# Antibody substitutions against a DUF4258 domain protein from Burkholderiaceae

The surface this antibody Fv covers combines strands, helices and connecting loops, with charged and polar side chains around a phenylalanine and a tryptophan. It belongs to a DUF4258 domain-containing protein from Burkholderiaceae.

Target sequence: MTTNRDWEALIHKIAQGGGRVEFTDHAWKQMDARDISSSMAMDTLRNGRIIRPPQVNDATGETKCRMEHYCAGEEVRVVVAVTGTGANTAVVITAFTTSE

Starting Fv: VH: DVQLQESGPSLVKPSQTLSLTCSVTGDEITIFSLSWIRKFPGNRLEYMGYVSGGDYKFYNPSLKSRISITRDTSKNQYYLDLNSVTTEDTATYYCANLLNFYWGQGTLVTVSA VL: DIVLTQSPATLSVTPGNSVSLSCRASQSIHKDVHWYQQKSHESPRLLIKAASERHSGIPSRFSGSGSGTDFTLSINSVETEDFGMYFCQQQYRRYFTFGGGTKLEIK

Structure prediction before any mutation:
Amino acid sequence: MTTNRDWEALIHKIAQGGGRVEFTDHAWKQMDARDISSSMAMDTLRNGRIIRPPQVNDATGETKCRMEHYCAGEEVRVVVAVTGTGANTAVVITAFTTSE
Amino acid sequence: DVQLQESGPSLVKPSQTLSLTCSVTGDEITIFSLSWIRKFPGNRLEYMGYVSGGDYKFYNPSLKSRISITRDTSKNQYYLDLNSVTTEDTATYYCANLLNFYWGQGTLVTVSA
Amino acid sequence: DIVLTQSPATLSVTPGNSVSLSCRASQSIHKDVHWYQQKSHESPRLLIKAASERHSGIPSRFSGSGSGTDFTLSINSVETEDFGMYFCQQQYRRYFTFGGGTKLEIK
């Protein structure tokens, strides 16, 4: 059973140098619009927590995780996808701040 | 591991197009983003532009419309074209994934008659 | 455009002494500055990410500080292998830029 803590540890490892992080074009556009820097997003992936259960797509093997971290005076949230528990690449789908 | 390697001619004549290739090994480039950077003889670095995994492109305004960055996902390669070069374009050219701090080895291109 | 101004342009130092290199941003960029070392005929080597986080494998004599507009790279007890170019680089906006560089040379 893969727990929130297991997914969190995987994403931390990838973002801290154990893998590669990429951003979708959608993520870049949303970050520009919301004034969220790439460093804020990366800090969230390195040091953030997963509070909500990840969304696993059994057909594709993709798991979407929502990472949360207080960064630069804001609560930053990053939606990131990985393919399985052995992934070495994490793809940022979007990022946003606490606007509920 | 991911490796980047630049290739292309080391000598280009003024007014010609400088064309370089960046080959990626160790991963597929379908989500990979790549930047081109050059280092002038005086050791100044210049960010030239990038292409994203979704084929979104951004170019340094100082290079105006004479730069083109493209890719071929079937060959796992990126391309830099710089039109109408002058001796001022003599530099070492690097391809890089700056988010993940991967750099190629660089290739020196000299523009002279 | 976010302009990064590095100073001094050249810094002559005797090995064993300590130095500080400055990078000033034209607007606040929070901590979105990276520091690179580049020796002759080599690719840039990452030293410090996000203003103060030392990259894996970088000797502890390298440290970074600052936020907002003023950033500093410090090298305690410079060693002979430390001579070369040093660049700051910002990633606050998608149009990434580099500082003009500081050349660290033997006195």

All structures here are models, and every effect on binding is a prediction from evaluating them, not a measurement. Numbering is sequential along each chain. Antibody residues are marked heavy or light, and all others are the target's.

At the start, the heavy chain lies along the strand from Arg20 to Phe23, while the light chain covers Asp32 through Ser39. They meet at Trp28. Each variant is compared with its parent, the best design up to that point.

## Heavy p.Leu99Ile + heavy p.Asn100Asp

The calculation strongly disfavors this variant. In the parent's CDR-H3, heavy Leu99 rests against Phe23 and Trp28, while heavy Asn100 lies against Arg20 and hydrogen-bonds to the Val21 backbone. The variant finds no reliable pose. Isoleucine branches closer to the backbone and aspartate lacks the amide hydrogen-bond donor, so either could be responsible.

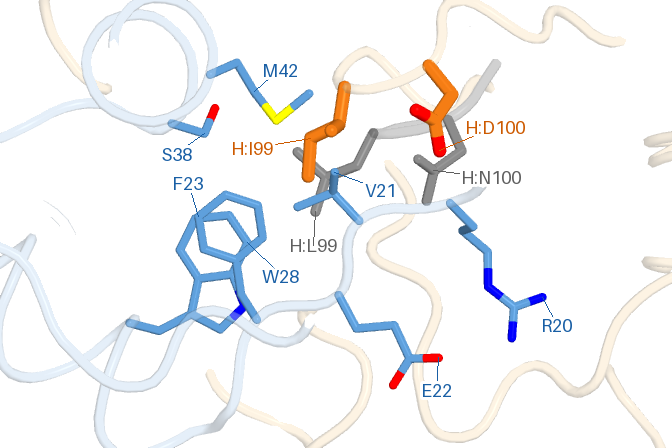
Heavy p.Leu99Ile + heavy p.Asn100Asp near Arg20, Val21, Phe23 and Trp28, with old side chains gray, new ones orange and target residues blue. The close-ups each come from a single predicted structure, whose polar contacts are dashed; the text follows the consensus of the predictions, so the two can differ.

## Heavy p.Asn100Leu + light p.Arg93Asp

This pair is heavily disfavored, and its placement on the target is uncertain. Leucine cannot reproduce heavy Asn100's hydrogen bond to Val21. In CDR-L3, light Arg93 forms a salt bridge with Asp35, where an aspartate would offer a like charge. Both are plausible costs.

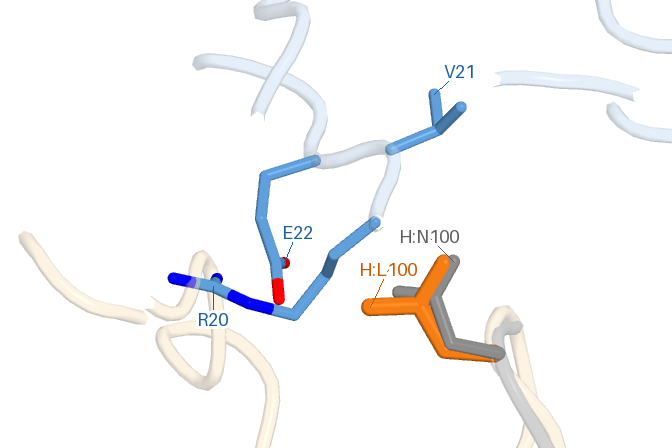
Heavy p.Asn100Leu near Arg20, Val21 and Glu22, with the variant laid onto the parent's pose.

## Light p.Glu53Asp + light p.Tyr92Ser

The calculation is indifferent to these substitutions. Light Glu53 in CDR-L2 only grazes Arg46, and the shorter aspartate has no persistent contact. Light Ser92 brushes Ser37 and Ser39, whereas the tyrosine lies against Ser37. Heavy Tyr50 gains a hydrogen bond to Trp28, which may offset these small losses. The parent stays.

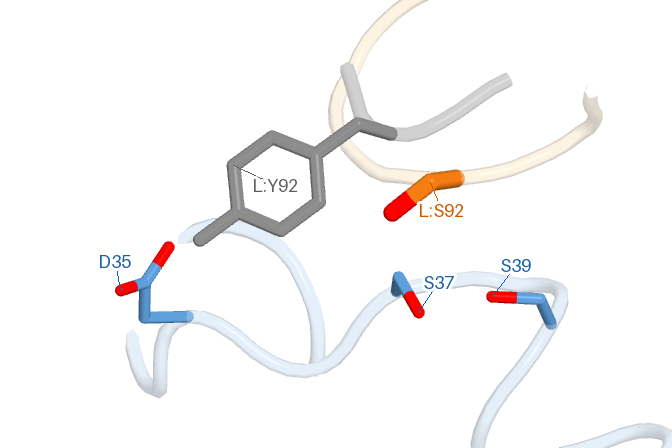
Light p.Tyr92Ser beside Asp35, Ser37 and Ser39.

## Heavy p.Gly54Phe + heavy p.Leu99Phe

This combination is strongly disfavored and yields no dependable pose. Heavy Gly54 in CDR-H2 sits just within reach of Asp25, and heavy Leu99 already fits against Phe23 and Trp28. A rigid ring may crowd either site, though we cannot tell which.

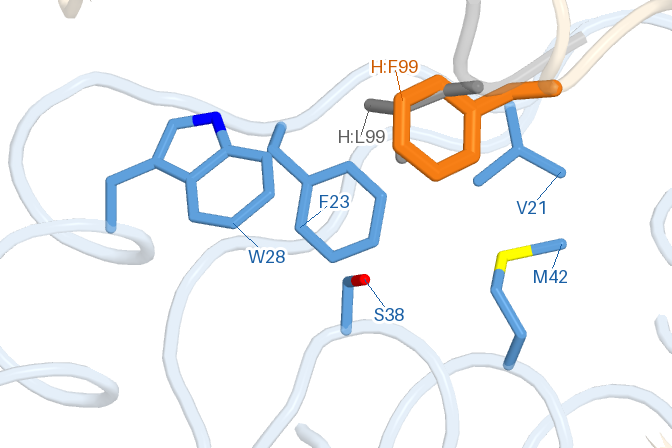
Heavy p.Leu99Phe beside Val21, Phe23 and Trp28.

## Heavy p.Tyr56Phe + heavy p.Leu99Met

The calculation favors this variant, which becomes the parent. Heavy Phe56 in CDR-H2 settles against Asp25, which the tyrosine scarcely reaches. Heavy Met99 keeps the contacts with Phe23 and Trp28, perhaps fitting them better with its flexible, unbranched chain.

Elsewhere, light Asp32 gains a hydrogen bond to the Ser38 backbone, and salt bridges join light Glu53 to Arg46 and light Arg94 to Asp25. The pair may improve how the whole Fv sits.

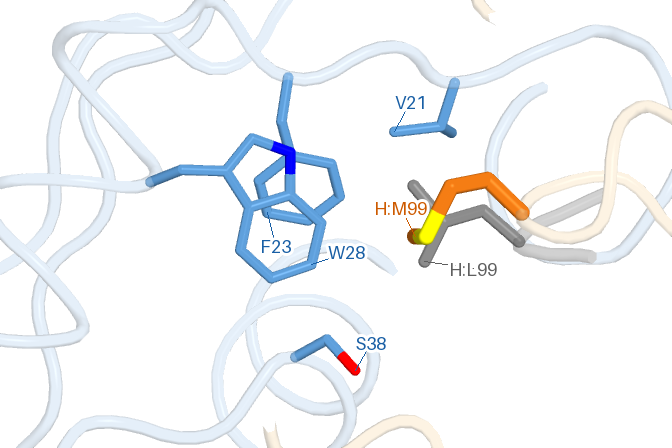
Heavy p.Leu99Met next to Phe23 and Trp28.

## Heavy p.Asn100Glu + light p.Asp32Tyr

These substitutions are sharply disfavored. The parent's heavy Asn100 hydrogen-bonds to Glu22 as well as the Val21 backbone, but glutamate makes only a glancing contact with Val21. In CDR-L1, light Asp32 hydrogen-bonds along Ser37, Ser38 and Ser39. Tyrosine instead lies against Ser39, Met40 and Asp43, hydrogen-bonding to the last.

The pose shifts toward more heavy-chain packing on Trp28, at the expense of contacts with Arg20, Glu22 and Asp25. That packing apparently cannot replace the polar interactions.

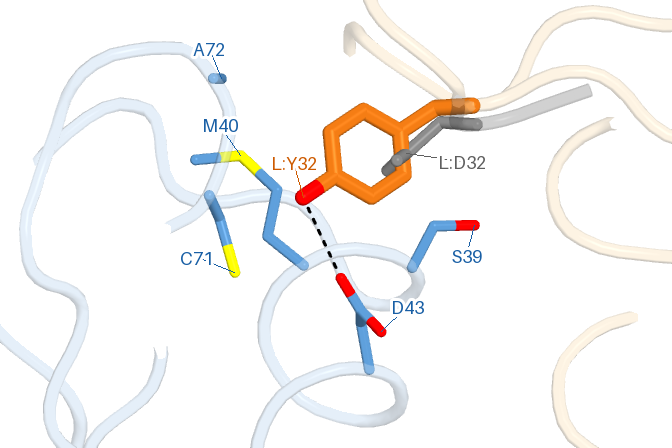
Light p.Asp32Tyr near Ser39, Met40 and Asp43, with the parent laid onto the new pose.

## Heavy p.Asp27Lys + heavy p.Asn100Glu

The calculation weighs heavily against this pair and settles on no clear pose. Lysine puts a positive charge where heavy Asp27 of CDR-H1 pairs with Arg20. Glutamate removes the donor group of heavy Asn100 and would bring a negative charge toward Glu22. Either mismatch could unseat the strand contacts.

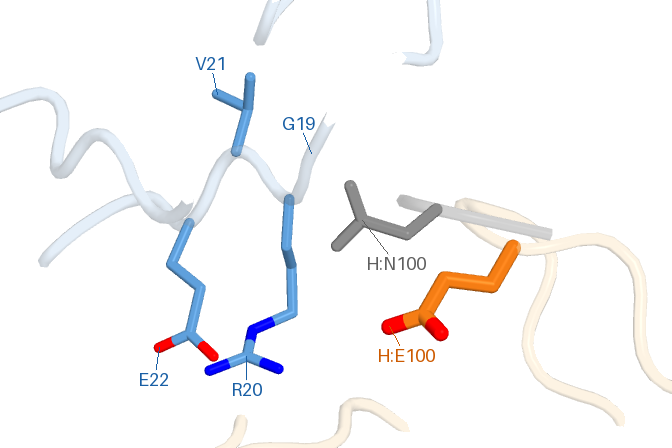
Heavy p.Asn100Glu alongside Arg20, Val21 and Glu22.

## Heavy p.Gly54Asp + light p.His30Lys

This variant is favored and takes over as the parent. Heavy Asp54 rests on Thr24 and hydrogen-bonds to the Asp25 backbone, where glycine offers little. In CDR-L1, light His30 hardly reaches Asp35. The longer, positive lysine forms a salt bridge with it, hydrogen-bonds to its backbone and lies against Met40.

Heavy Ile31 gains contacts with Arg20 and Glu22, while heavy Asp27 lets go of Arg20 and heavy Ser52 loses its bond to Asp25. The gains seem to outweigh the losses.

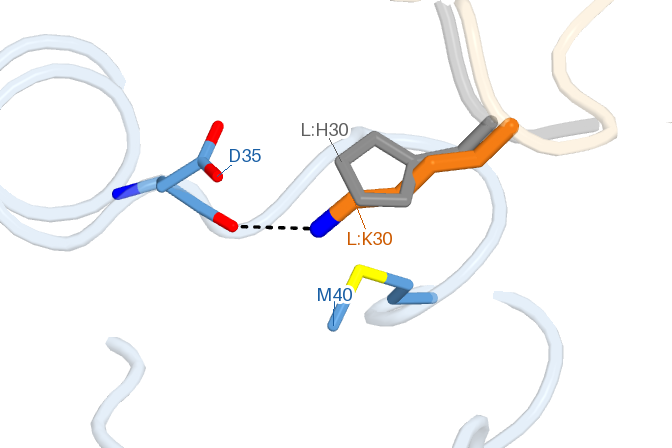
Light p.His30Lys near Asp35 and Met40.

## Heavy p.Gly53Val + light p.Tyr92His

The calculation favors these substitutions, and both are carried forward. Heavy Val53 in CDR-H2 packs against Glu22 and Thr24, plausibly filling space that glycine leaves empty. Light His92 stays against Ser37 but gives up the parent tyrosine's hydrogen bond to Asp35.

Heavy Asp27 regains its salt bridge with Arg20, and heavy Ile31 trades Glu22 for Thr89, although light Asp32 loses some contact with the serines. Neither substitution can be credited alone.

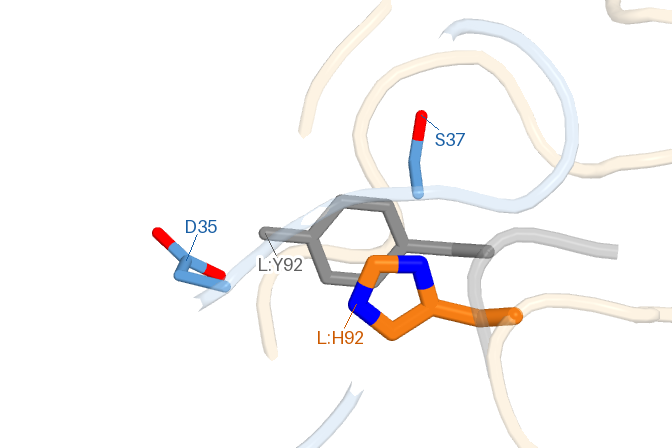
Light p.Tyr92His beside Asp35 and Ser37.

## Heavy p.Ile31Leu + light p.Lys30Asn

This pair is neither favored nor disfavored, so the parent is retained. Heavy Leu31 in CDR-H1 reproduces isoleucine's backbone hydrogen bond to Arg20 and its packing against Thr89. Light Asn30 keeps contact with Ser37 but loses the lysine's bonds to Asp35. That salt bridge may be dispensable here, or a new hydrogen bond from heavy Asp27 to Asn88 may compensate.

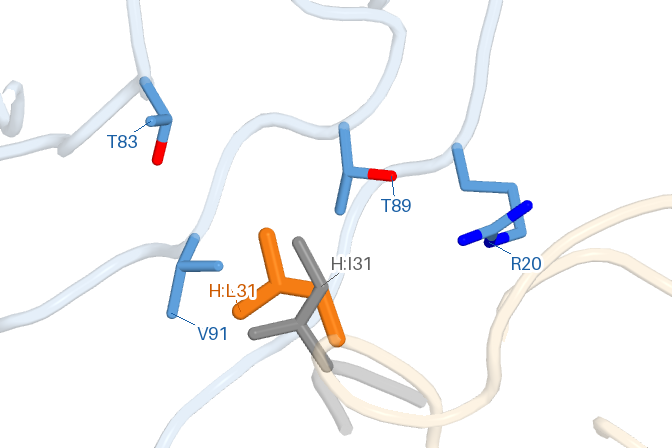
Heavy p.Ile31Leu near Arg20, Thr89 and Val91.

## Heavy p.Asn100Ile + heavy p.Tyr102Phe

The calculation disfavors this CDR-H3 variant. Heavy Ile100 still lies against Arg20 but cannot make asparagine's hydrogen bonds to Val21 and Glu22. Heavy Phe102 loses the tyrosine's contact with Arg20. Although heavy Met99 gains contact with Glu22, this stretch appears to prefer polar partners.

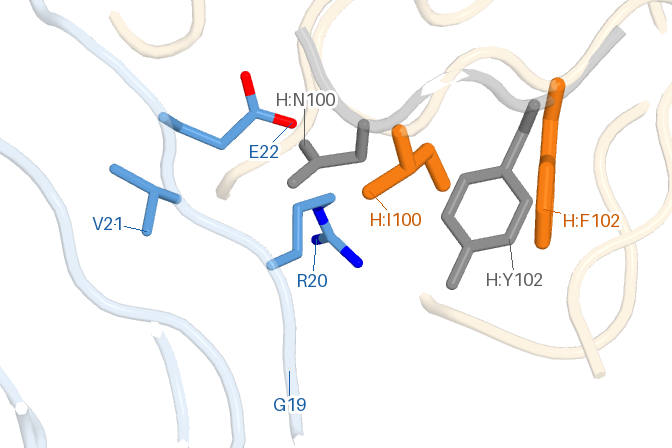
Heavy p.Asn100Ile + heavy p.Tyr102Phe along Arg20, Val21 and Glu22.

## Heavy p.Val53Tyr + light p.Lys31Thr

Here the pair is disfavored. Heavy Tyr53 keeps Thr24 but contacts Val91 in place of Glu22, suggesting that the ring overreaches the space valine occupies. Light Thr31 preserves the lysine's backbone hydrogen bond to Ser39. Nearby, however, light Asp32 and light His92 lose packing against Ser38 and Ser37, respectively, so the cost could arise on either chain.

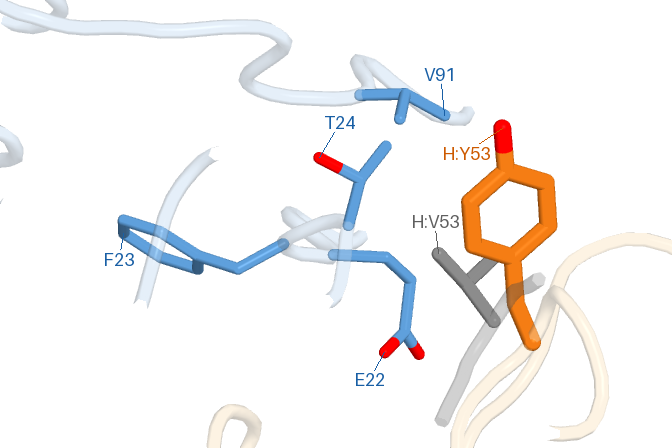
Heavy p.Val53Tyr near Glu22, Thr24 and Val91.

## Heavy p.Ser33Arg + light p.Phe96Leu

The calculation comes out against this variant. In CDR-H1, heavy Arg33 keeps the backbone bond to Glu22 but exchanges serine's side-chain bond there for a salt bridge with Asp25. Light Leu96 in CDR-L3 no longer holds Trp28 as phenylalanine does. Heavy Asp27 also loses its salt bridge with Arg20, and added contacts around Asp25 seem too little to compensate.

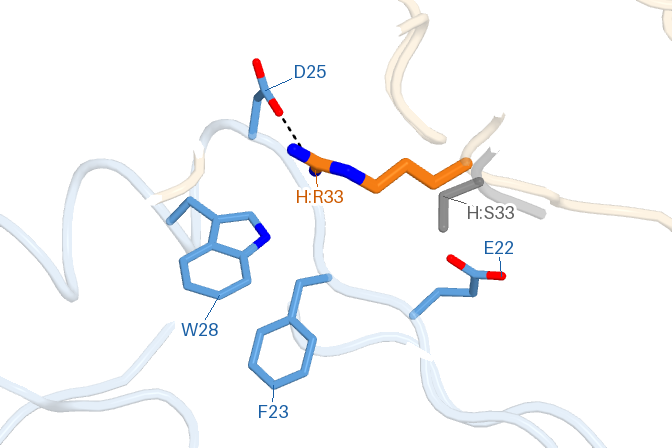
Heavy p.Ser33Arg near Glu22, Asp25 and Trp28.

## Heavy p.Asp54Lys + light p.Asp32Asn

This combination is disfavored by a wide margin. Heavy Lys54 merely skims Thr24 and loses aspartate's bond to the Asp25 backbone. Light Asn32 retains only part of the hydrogen bonding to Ser38 and Ser39, and light Lys31 loses its bond to Ser39. Both sites lie near the start of target helices, where exposed backbone NH groups probably suit a carboxylate.

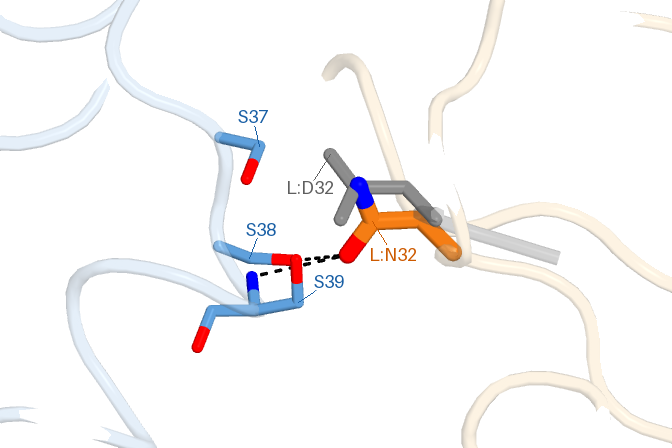
Light p.Asp32Asn beside Ser37, Ser38 and Ser39.

## Heavy p.Asp27Ser + light p.Phe96Asp

The calculation strongly disfavors these substitutions. Heavy Ser27 reduces the salt bridge with Arg20 to a hydrogen bond, and heavy Ile31 and heavy Phe32 lose their hold on that arginine, though heavy Val2 gains contact. Light Asp96 drops the aromatic packing against Trp28. A charge beside that ring is probably a poor replacement.

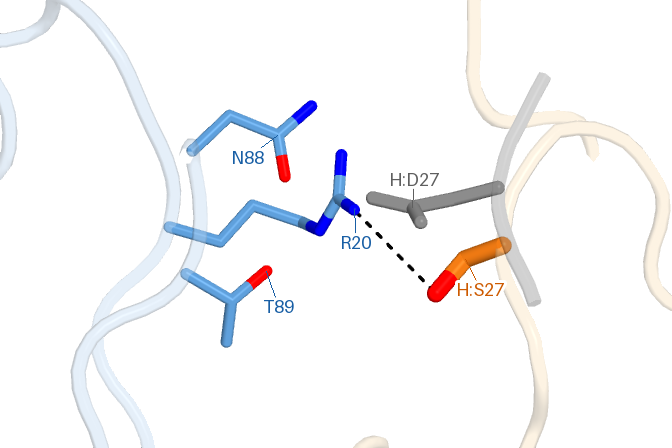
Heavy p.Asp27Ser near Arg20, Asn88 and Thr89.

## Heavy p.Asp27Asn + heavy p.Ser33Gly

This variant is heavily disfavored. Neutral heavy Asn27 loses the salt bridge and only brushes Arg20 and Thr89. Heavy Gly33 keeps the backbone bond to Glu22 but has no hydroxyl to offer it. The backbone bond from heavy Ile31 to Arg20 also disappears, suggesting a looser grip along the strand.

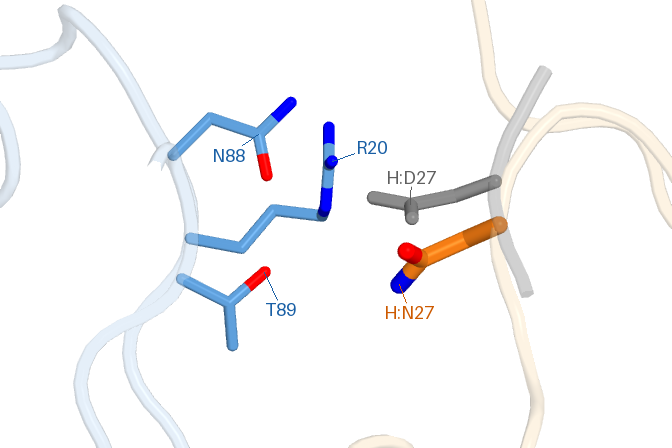
Heavy p.Asp27Asn beside Arg20, Asn88 and Thr89.

## What this target asks of a binder

The best design carries heavy p.Gly53Val + p.Gly54Asp + p.Tyr56Phe + p.Leu99Met and light p.His30Lys + p.Tyr92His. The calculation strongly favors it over the start, and its predicted interface is confident.

Final Fv: VH: DVQLQESGPSLVKPSQTLSLTCSVTGDEITIFSLSWIRKFPGNRLEYMGYVSVDDFKFYNPSLKSRISITRDTSKNQYYLDLNSVTTEDTATYYCANLMNFYWGQGTLVTVSA VL: DIVLTQSPATLSVTPGNSVSLSCRASQSIKKDVHWYQQKSHESPRLLIKAASERHSGIPSRFSGSGSGTDFTLSINSVETEDFGMYFCQQQHRRYFTFGGGTKLEIK

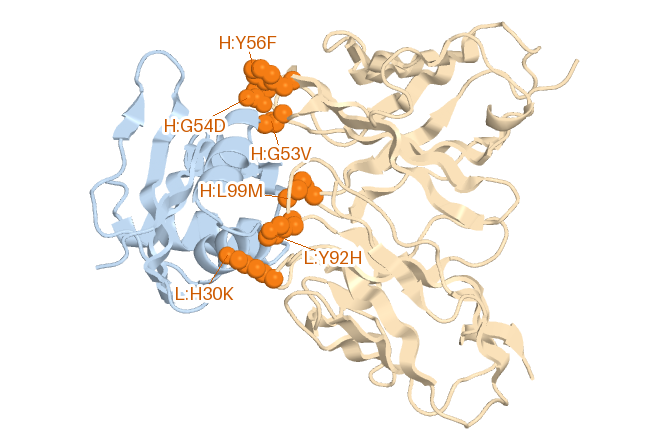
The whole final complex, with the target pale blue, the binder pale orange and side chains that differ from the start as orange spheres.

Because substitutions come in pairs, preferences at single positions are inferences. Along Arg20 to Glu22, the predictions favor a negative charge at heavy Asp27, a small hydroxyl at heavy Ser33 and an amide at heavy Asn100. Every variant replacing one of these is disfavored.

Phe23 and Trp28 appear to want nonpolar company, with flexible heavy Met99 against both and aromatic light Phe96 against the tryptophan. Around Thr24 and Asp25, the favored set is compact heavy Val53, acidic heavy Asp54 and aromatic heavy Phe56. Ser38 and Ser39 suit the carboxylate of light Asp32, while light Arg93, light Arg94 and light Glu53 supply opposite charges to Asp32, Asp25 and Arg46, respectively. Heavy position 31 and light positions 30 and 92 look more tolerant.

The predictions argue against large rings at heavy positions 53, 54 and 99, against removing the acids at heavy 27, heavy 54 and light 32, and against acidic or purely hydrophobic side chains at heavy 100.